Reading an antibody interface with a Clostridium PqqD family protein

The starting design is an antibody Fv, a pair of heavy and light variable domains, modelled against a PqqD family protein from Clostridium.

Target sequence: MNEVNVFYITGKKNLIFRKEGECFISFDPLALEFVKINLIGSEILYLISKKYEFSDILQYFVDKYNVDKKTIYGDLVEFLKRYTCLGIIYELLVYLKFPIGVLTDDVQFQK

Starting design: VH: QVQLVQSGAEVKKPGSSVKVSCKASGYTSTSNIIHWVRQAPGQGLEWIGYIRPTSGYTEYNQNFKDKATITADESTNTAYMELSSLRSEDTAFYFCARGPFPLRYWGQGTTVTVSS VL: DIQLTQSPSSLSASVGDRVTMSCKSSQSNPEFPFLNDMLAWYQQKPGKAPKLLIYWASKLQSGVPSRFSGSGSGTDFTLTISSLQPEDIATYYCHQYYDENTFGGGTKLEIK

Folding the sequences together gives this model.
């Protein structure tokens, strides 16, 4: 990694995540503002950036926190439903076998 | 419980190729990544690469990029590794192993012997 | 380009001894600290597949005797057997399983 404390997700737009203390800061290109993402949310997004599939990410957190899969599933879904840039990474999430129907509703995603 | 069963031992001549299979079975989570690991006689473990059978996506150790080809058949839960242009230094045990993340499940190993 | 260096390459000890062995990584990633702990230890007996002992640097795999423990973080990791048993004769490998899937060279453990 050439730039310290940074990871990237390439979707319809490039997303950049910079570590600041115990959280990450990202620019939301749709809302045109910086957002703070806590460490757990940053772990989820980082694993997505490394192309891990949804089932692998579930097992990662089960292993790390000794928490049952049902609880981890709910937490991942809740985080991603609240993630304002979900539409930017939508195609990547399809590729990684995320439960897209659960994550999305009738609301259109902005390009 | 998860089992990985590999195809039997192979004796091959230099210049030929070999295809080793690894069939997954048992009750488990939907983990889908299959790794291949080499161990030359009396030597350590060496990662060859992996495949995600659902998409066919592969990653390789650069040292094996021109030697190994990893494929999978999702319908039979079987991964394959083909070694091409075999040489005597390809003589080794070849293991498949399954994640996710740490390699929790290992096949029994397949001996490939390359000799004249 | 992560390399794992295990030491010693071989080790001889008596039944009941406390045994330690080392795994050192050529890199650390303080920016993403959860990556530093993605290290596993495997036991391998001759003619057999490796067996997972420890994952996440320090977590004991189900079914593994409690005499096995892992410690360390960053670049320095240790496997400890608190009271060596005859069945612990094996070669032990560390494995960093983030990104590049690197194995250490192994530590061969023998009984005196």
């Amino acid at each position: 990694m050439n730039e310290v404390n940074v990871f990237y997700i390439t979707g319809k737009k490039n997303l950049i995540f910079r570590k600041e203390g115990e959280c990450f800061i990202s620019f939301d290109p749709l809302a045109l503002e910086f957002v703070k993402i806590n460490l757990i949310g940053s772990e989820i997004l980082y694993l997505i950036s490394k192309k891990y599939e949804f089932s692998d990410i579930l097992q990662y957190f089960v292993d790390k926190y000794n928490v049952d899969k049902k609880t981890i599933y709910g937490d991942l879904v809740e985080f991603l439903k609240r993630y304002t840039c979900l539409g930017i990474i939508y195609e990547l999430l399809v590729y990684l076998k995320f439960p897209i129907g659960v994550l999305t509703d009738d609301v259109q995603f902005q390009k | 419980q998860v089992q990985l069963v590999q195809s039997g031992a192979e004796v091959k001549k230099p210049g030929s190729s070999v295809k080793v299979s690894c069939k997954a079975s048992g009750y488990t989570s939907t983990s889908n990544i299959i790794h291949w690991v080499r161990q030359a006689p009396g030597q350590g473990l060496e990662w060859i690469g992996y495949i995600r059978p659902t998409s066919g996506y592969t990653e390789y150790n650069q040292n094996f990029k021109d030697k190994a080809t990893i494929t999978a058949d999702e319908s039979t839960n079987t991964a394959y590794m083909e070694l091409s242009s075999l040489r005597s230094e390809d003589t080794a045990f070849y293991f498949c192993a399954r994640g996710p993340f740490p390699l929790r499940y290992w096949g029994q190993g397949t001996t490939v012997t390359v000799s004249s | 380009d992560i390399q794992l260096t295990q030491s010693p390459s071989s080790l001889s000890a008596s039944v009941g001894d406390r045994v330690t062995m080392s795994c050192k990584s050529s890199q650390s990633n303080p920016e993403f600290p959860f990556l530093n702990d993605m290290l596993a230890w495997y036991q391998q007996k001759p003619g057999k597949a490796p067996k997972l002992l420890i994952y996440w640097a320090s977590k004991l795999q189900s079914g593994v005797p409690s005499r096995f423990s892992g410690s360390g973080s960053g670049t320095d990791f240790t496997l400890t057997i608190s009271s060596l048993q005859p069945e612990d004769i094996a070669t032990y490998y560390c494995h960093q399983y983030y990104d590049e899937n690197t194995f250490g060279g192994g530590t061969k453990l023998e009984i005196k």

All structures and outcomes here come from a structural model, so they are plausible predictions that no experiment has checked. Numbering runs sequentially along each chain rather than by an antibody scheme, and binder residues are labelled heavy or light.

CDR-H3 lies against a target helix and the loop before it, with heavy F101 on target Y52, D56 and Y60. Light M38 and light W56 also meet target Y60. In CDR-L1, light F32 and light F34 share target Y46, while in CDR-H2 heavy R52 and heavy T54 reach target E53.

Each step tries one swap on the baseline, the best design so far. Only a swap that ranks higher is carried forward.

Step 1. Light P33, in CDR-L1, only grazes K19 on a target strand. What does light P33D do? Result: The design ranks higher and becomes the baseline. The aspartate also just brushes target K19, so direct contacts do not explain the gain, though a negative charge near a lysine may help.

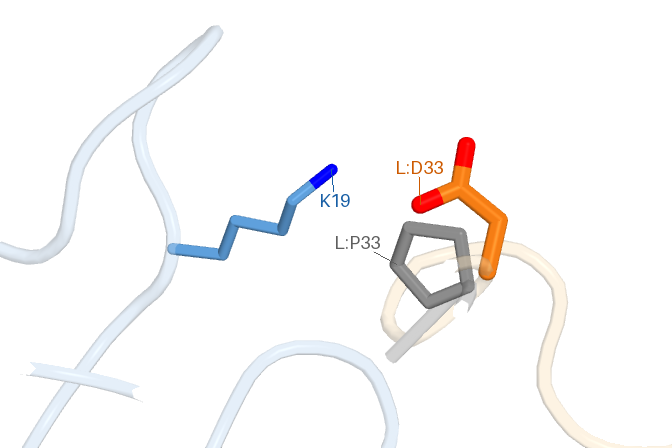
Light P33D near target K19, with the old side chain in gray, the new one in orange and the target in blue. Each close-up shows one of several predicted models, with close polar atoms joined by dashes; only those that persist from model to model count as bonds in the text.

Step 2. Heavy R104, in CDR-H3, forms a salt bridge with target D63. How does heavy R104K compare? Result: Predicted binding is reduced. The lysine keeps the charge but finds no lasting partner. Arginine's longer reach and broad guanidinium group probably make the bridge possible.

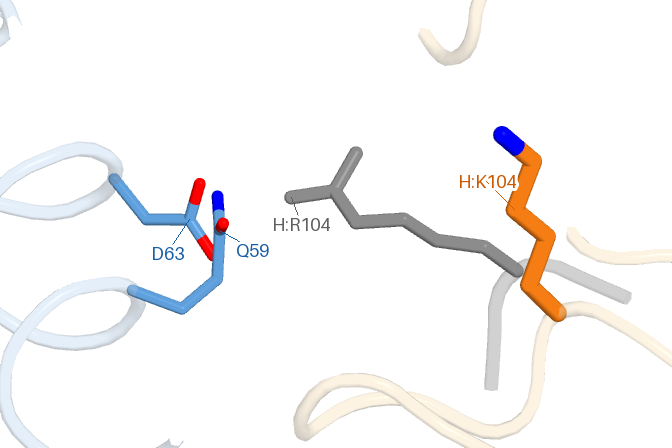
Heavy R104K with target Q59 and D63.

Step 3. Light D33 sits at the fringe of target K19. What follows from light D33Y? Result: The swap is disfavored by the calculation. The tyrosine rests against target K19 and the backbone of light F34 gains a hydrogen bond to target Y60, but light F32 leaves target V6. The lost charge or the disturbed neighbor may outweigh the new contacts.

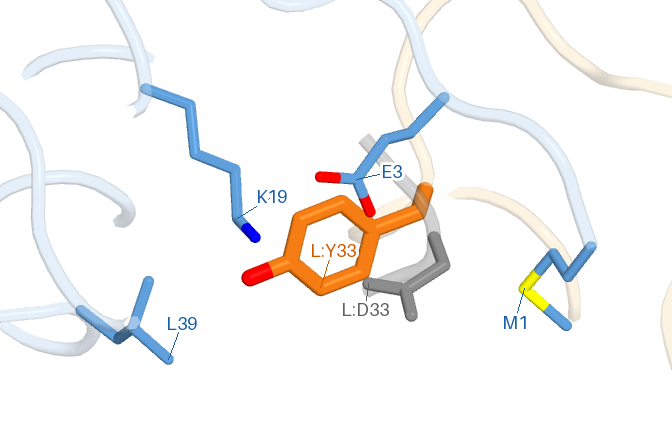
Light D33Y with target K19 and L39.

Step 4. Heavy P100, in CDR-H3, lies against target D56 and Q59. How does heavy P100L fare? Result: It comes out behind in the prediction. Leucine keeps target D56 and trades Q59 for Y52. Proline restricts the backbone, and it may hold this loop in a shape that leucine does not.

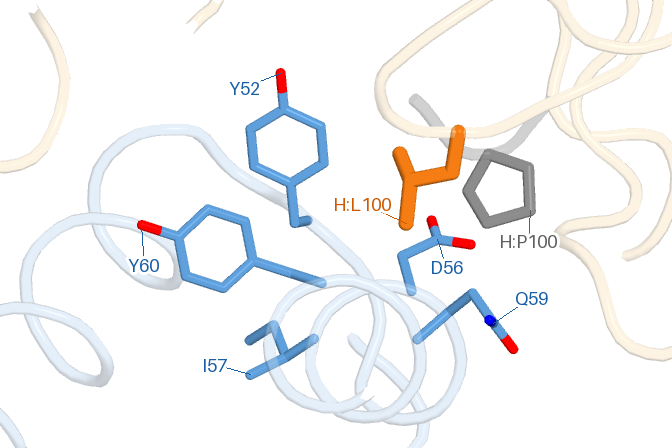
Heavy P100L with target Y52, D56 and Q59.

Step 5. Light M38, in CDR-L1, leans on the ring of target Y60. What is the effect of light M38D? Result: The swap is predicted to destabilize the complex. Aspartate makes no stable contact, and light Y55 and light W56 both lose target D63, although light D99 gains hydrogen bonds to target Y46 and K50. A short, charged side chain seems poorly suited to covering an aromatic surface.

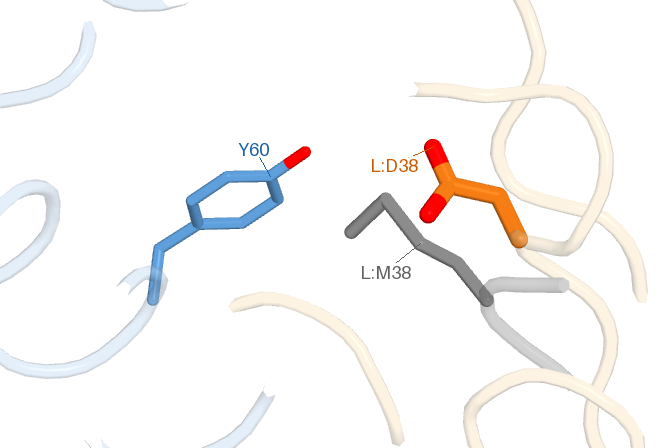
Light M38D with target Y60.

Step 6. Heavy Y57, in CDR-H2, makes only glancing contact with target Y95. Where does heavy Y57D rank? Result: It ranks higher and is the new baseline. The aspartate is just as peripheral, but the backbone of heavy S31 gains a hydrogen bond to target D56, while heavy R52 loses a salt bridge to that residue. The benefit may be indirect, through a resettling of the heavy loops.

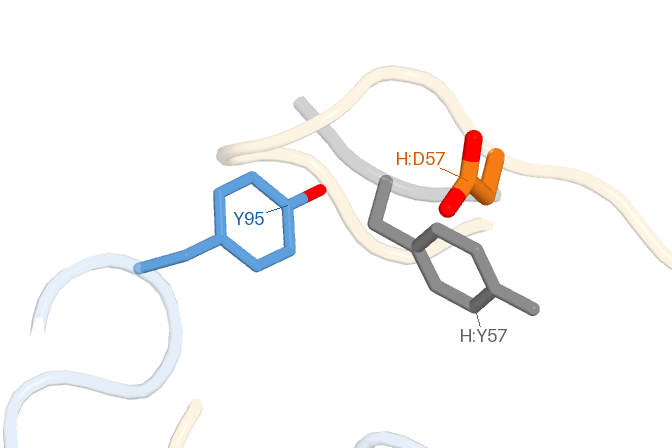
Heavy Y57D with target Y95.

Step 7. In this baseline, light D33 forms a salt bridge with target K19. What does light D33Y do in this setting? Result: Predicted binding is reduced again. Tyrosine lies against target K19 and L39, and light F32 loses its contact with that lysine. Heavy R52 and heavy D57 gain polar contacts, yet the charge pair appears to be worth more.

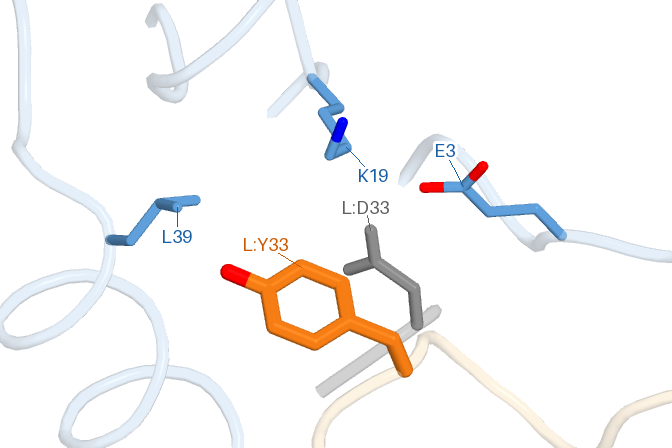
Light D33Y with target E3, K19 and L39.

Step 8. Heavy S31, in CDR-H1, hydrogen-bonds to target D56 through both backbone and side chain. What happens with heavy S31D? Result: The design ranks far lower. The bonds to target D56 disappear, and the new carboxylate ends up close to target E53. Repulsion from this acidic patch probably adds to the cost of the lost bonds.

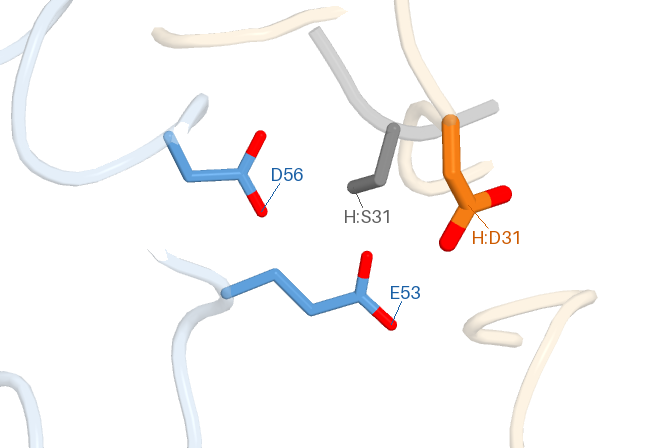
Heavy S31D with target E53 and D56.

Step 9. Heavy F101, in CDR-H3, nestles against target Y52, D56 and Y60. What does heavy F101W change? Result: Predicted binding is essentially unchanged, so phenylalanine stays. Tryptophan keeps those contacts, adds target L47 and Q59, and hydrogen-bonds to the backbone of target D56. Either ring seems to serve, and extra contacts do not guarantee a better rank.

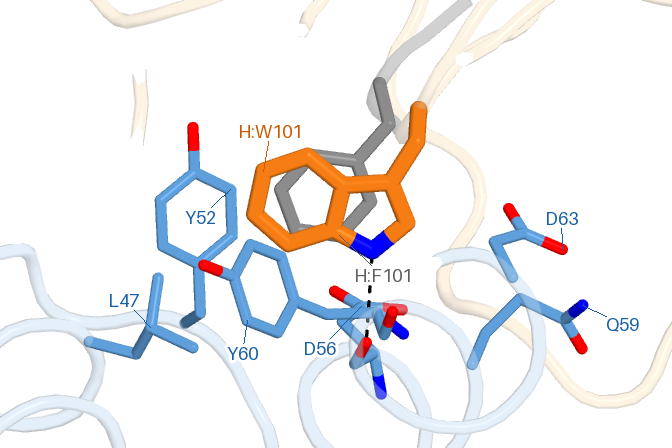
Heavy F101W with target L47, Y52, D56, Q59 and Y60.

Step 10. Heavy S31 still holds its hydrogen bonds to target D56. How does heavy S31Y perform? Result: The calculation disfavors it. Tyrosine gives up target D56 and lies against target K97 instead. Both replacements lose the same bonds, which suggests that the small serine is what fits here.

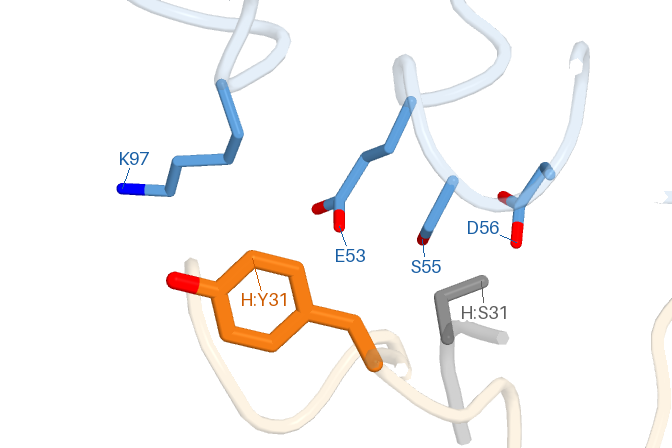
Heavy S31Y with target E53, D56 and K97.

Step 11. The ring of heavy F101 spans target Y52, D56 and Y60. What comes of heavy F101N? Result: The design falls far behind in the prediction. Asparagine keeps only target Y52, the binder shifts on the target, and heavy S31 and heavy T54 each lose a hydrogen bond. A large aromatic side chain here likely anchors the whole arrangement.

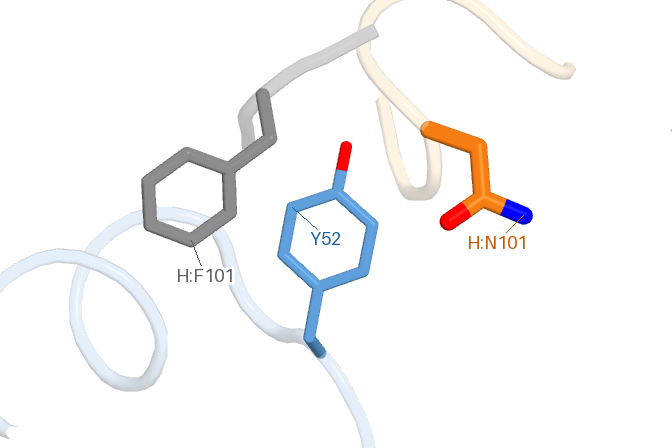
Heavy F101N with target Y52, the old binder overlaid on the new pose.

Step 12. Light M38 touches target Y60. What is the outcome of light M38W? Result: The swap is predicted to stabilize the complex and joins the baseline. Tryptophan keeps target Y60 and extends to L47 and Y52. Its broad ring probably covers this hydrophobic patch more fully than methionine. Nearby, heavy P100 gains target Y52, while heavy T54 and light E31 lose hydrogen bonds to target E53 and Y46, respectively.

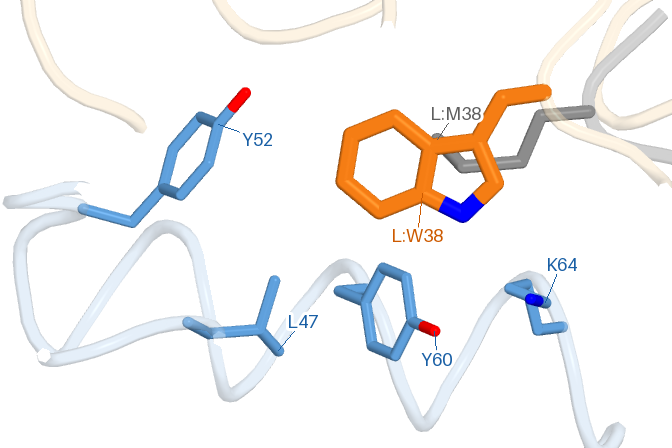
Light M38W with target L47, Y52 and Y60.

Step 13. Heavy P100 now rests on target Y52 and D56. How does heavy P100I compare? Result: It ranks lower. Isoleucine touches the same residues, but light W38 loses target Y52 and light Y55 loses target D63, despite some gains elsewhere. As with leucine, hydrophobic bulk does not seem to replace proline's compact, rigid shape.

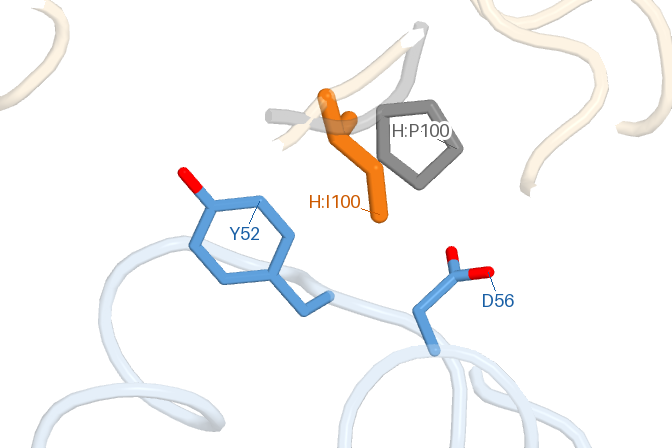
Heavy P100I with target Y52 and D56.

Step 14. Heavy T30, in CDR-H1, lies against target Q59. What does heavy T30Q bring? Result: The prediction is about level, and the baseline stands. Glutamine meets the same target residue, and heavy T54 regains its hydrogen bond to target E53. This position appears to accept either polar side chain.

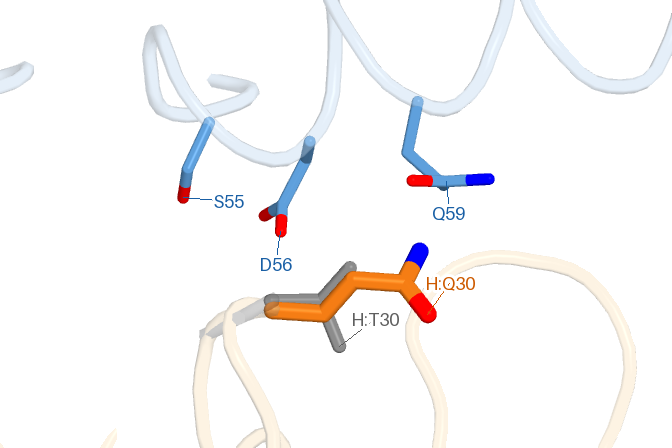
Heavy T30Q with target S55, D56 and Q59.

Step 15. Heavy R52, in CDR-H2, hydrogen-bonds to the backbone of K51 in a target loop. What happens with heavy R52Q? Result: The rank hardly moves, so arginine remains. Glutamine bonds to target E53 instead, and heavy S31 loses its contact there. One polar contact may simply stand in for another.

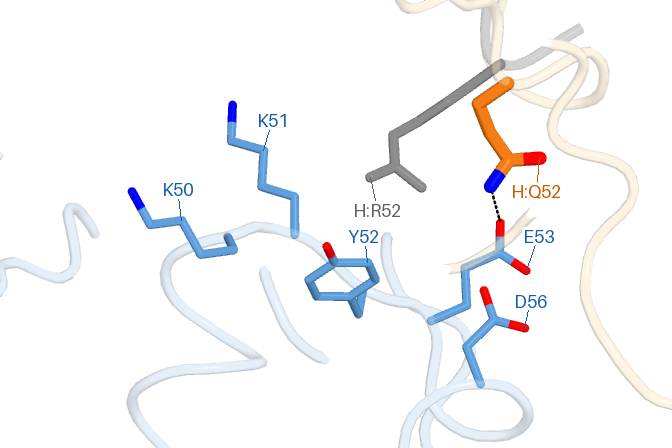
Heavy R52Q with target K51 and E53.

Step 16. Light W38 covers target L47, Y52 and Y60. Where does light W38L land? Result: Predicted binding is greatly reduced. Leucine reaches only target Y60, and in the same loop light F32 loses target V6 and light F34 loses target F24. Being hydrophobic is apparently not enough, since the ring's breadth seems both to cover the patch and to support CDR-L1.

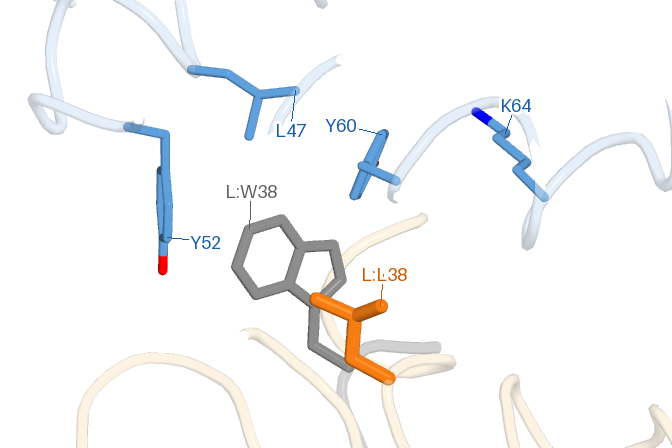
Light W38L with target L47, Y52 and Y60.

Step 17. Heavy R52 retains its bond to the backbone of target K51. What is the effect of heavy R52M? Result: The design comes out about even and is not kept. Methionine lies along target K51, and heavy D57 gains a salt bridge to that lysine, while light W38 loses target Y52. With glutamine also tolerated, a positive charge seems unnecessary here.

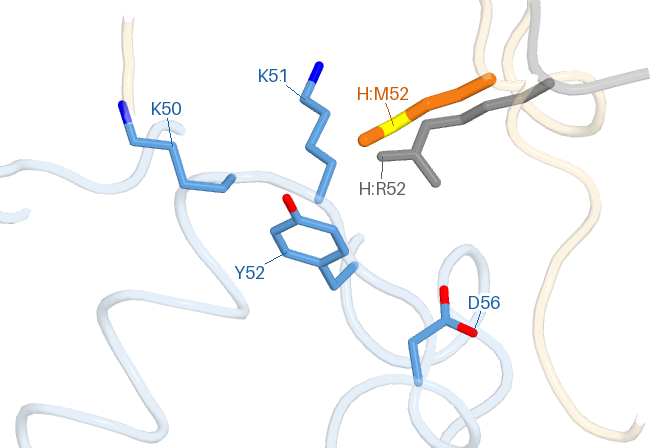
Heavy R52M with target K51 and Y52.

Step 18. Light K59, in CDR-L2, rests against target K64. How does light K59Y fare? Result: Predicted binding is about the same, and the baseline holds. Tyrosine contacts target D63 and K64 and hydrogen-bonds to the backbone of the latter. The added contacts do not explain the flat outcome.

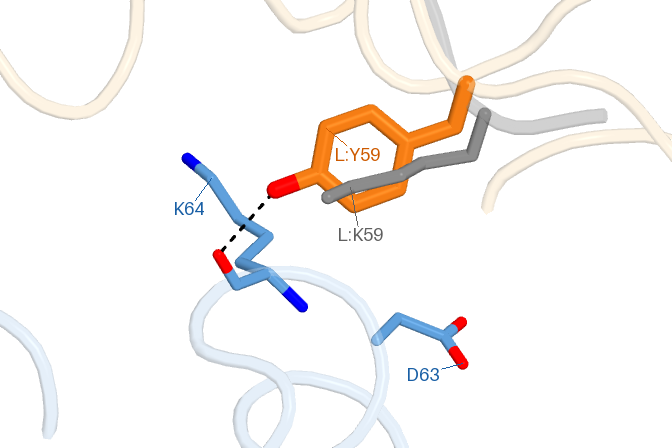
Light K59Y with target D63 and K64.

The best design overall is the one from step 12, carrying light P33D/M38W and heavy Y57D. It ranks far higher than the start, and the model is confident in its predicted interface.

Final design: VH: QVQLVQSGAEVKKPGSSVKVSCKASGYTSTSNIIHWVRQAPGQGLEWIGYIRPTSGDTEYNQNFKDKATITADESTNTAYMELSSLRSEDTAFYFCARGPFPLRYWGQGTTVTVSS VL: DIQLTQSPSSLSASVGDRVTMSCKSSQSNPEFDFLNDWLAWYQQKPGKAPKLLIYWASKLQSGVPSRFSGSGSGTDFTLTISSLQPEDIATYYCHQYYDENTFGGGTKLEIK

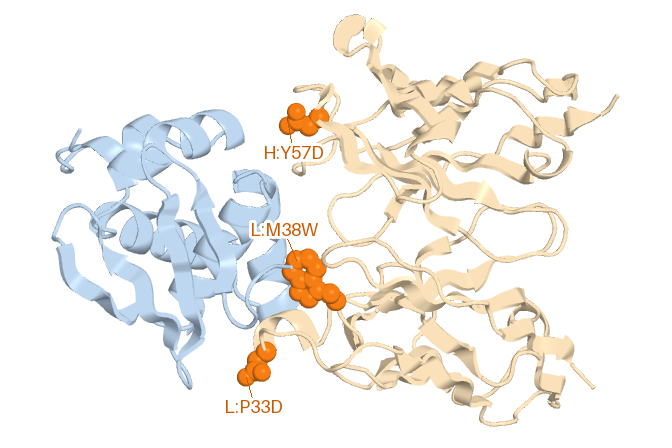
The whole final complex, with the target in pale blue, the binder in pale orange and the side chains that differ from the start as orange spheres.

The predictions favor, above all, large aromatic side chains on the patch formed by target L47, Y52 and Y60: tryptophan at light 38, and phenylalanine or tryptophan at heavy 101, with proline beside it at heavy 100. Light F32 and light F34 extend the interface over target F24 and Y46, and light W56 over target Y60 and K64, though no swap tests them.

Around this core, the calculation favors serine at heavy 31 for target D56, arginine at heavy 104 for target D63, and aspartate at light 33 near target K19. It also prefers aspartate to tyrosine at heavy 57, for less clear reasons. Heavy 30, heavy 52 and light 59 tolerate the alternatives tried.

The predictions argue against shrinking either core aromatic, replacing the heavy 100 proline with a branched side chain, or placing an acid at heavy 31 beside target E53 and D56. They also disfavor trading the polar pairings at heavy 31 and light 33 for the bulk of a tyrosine.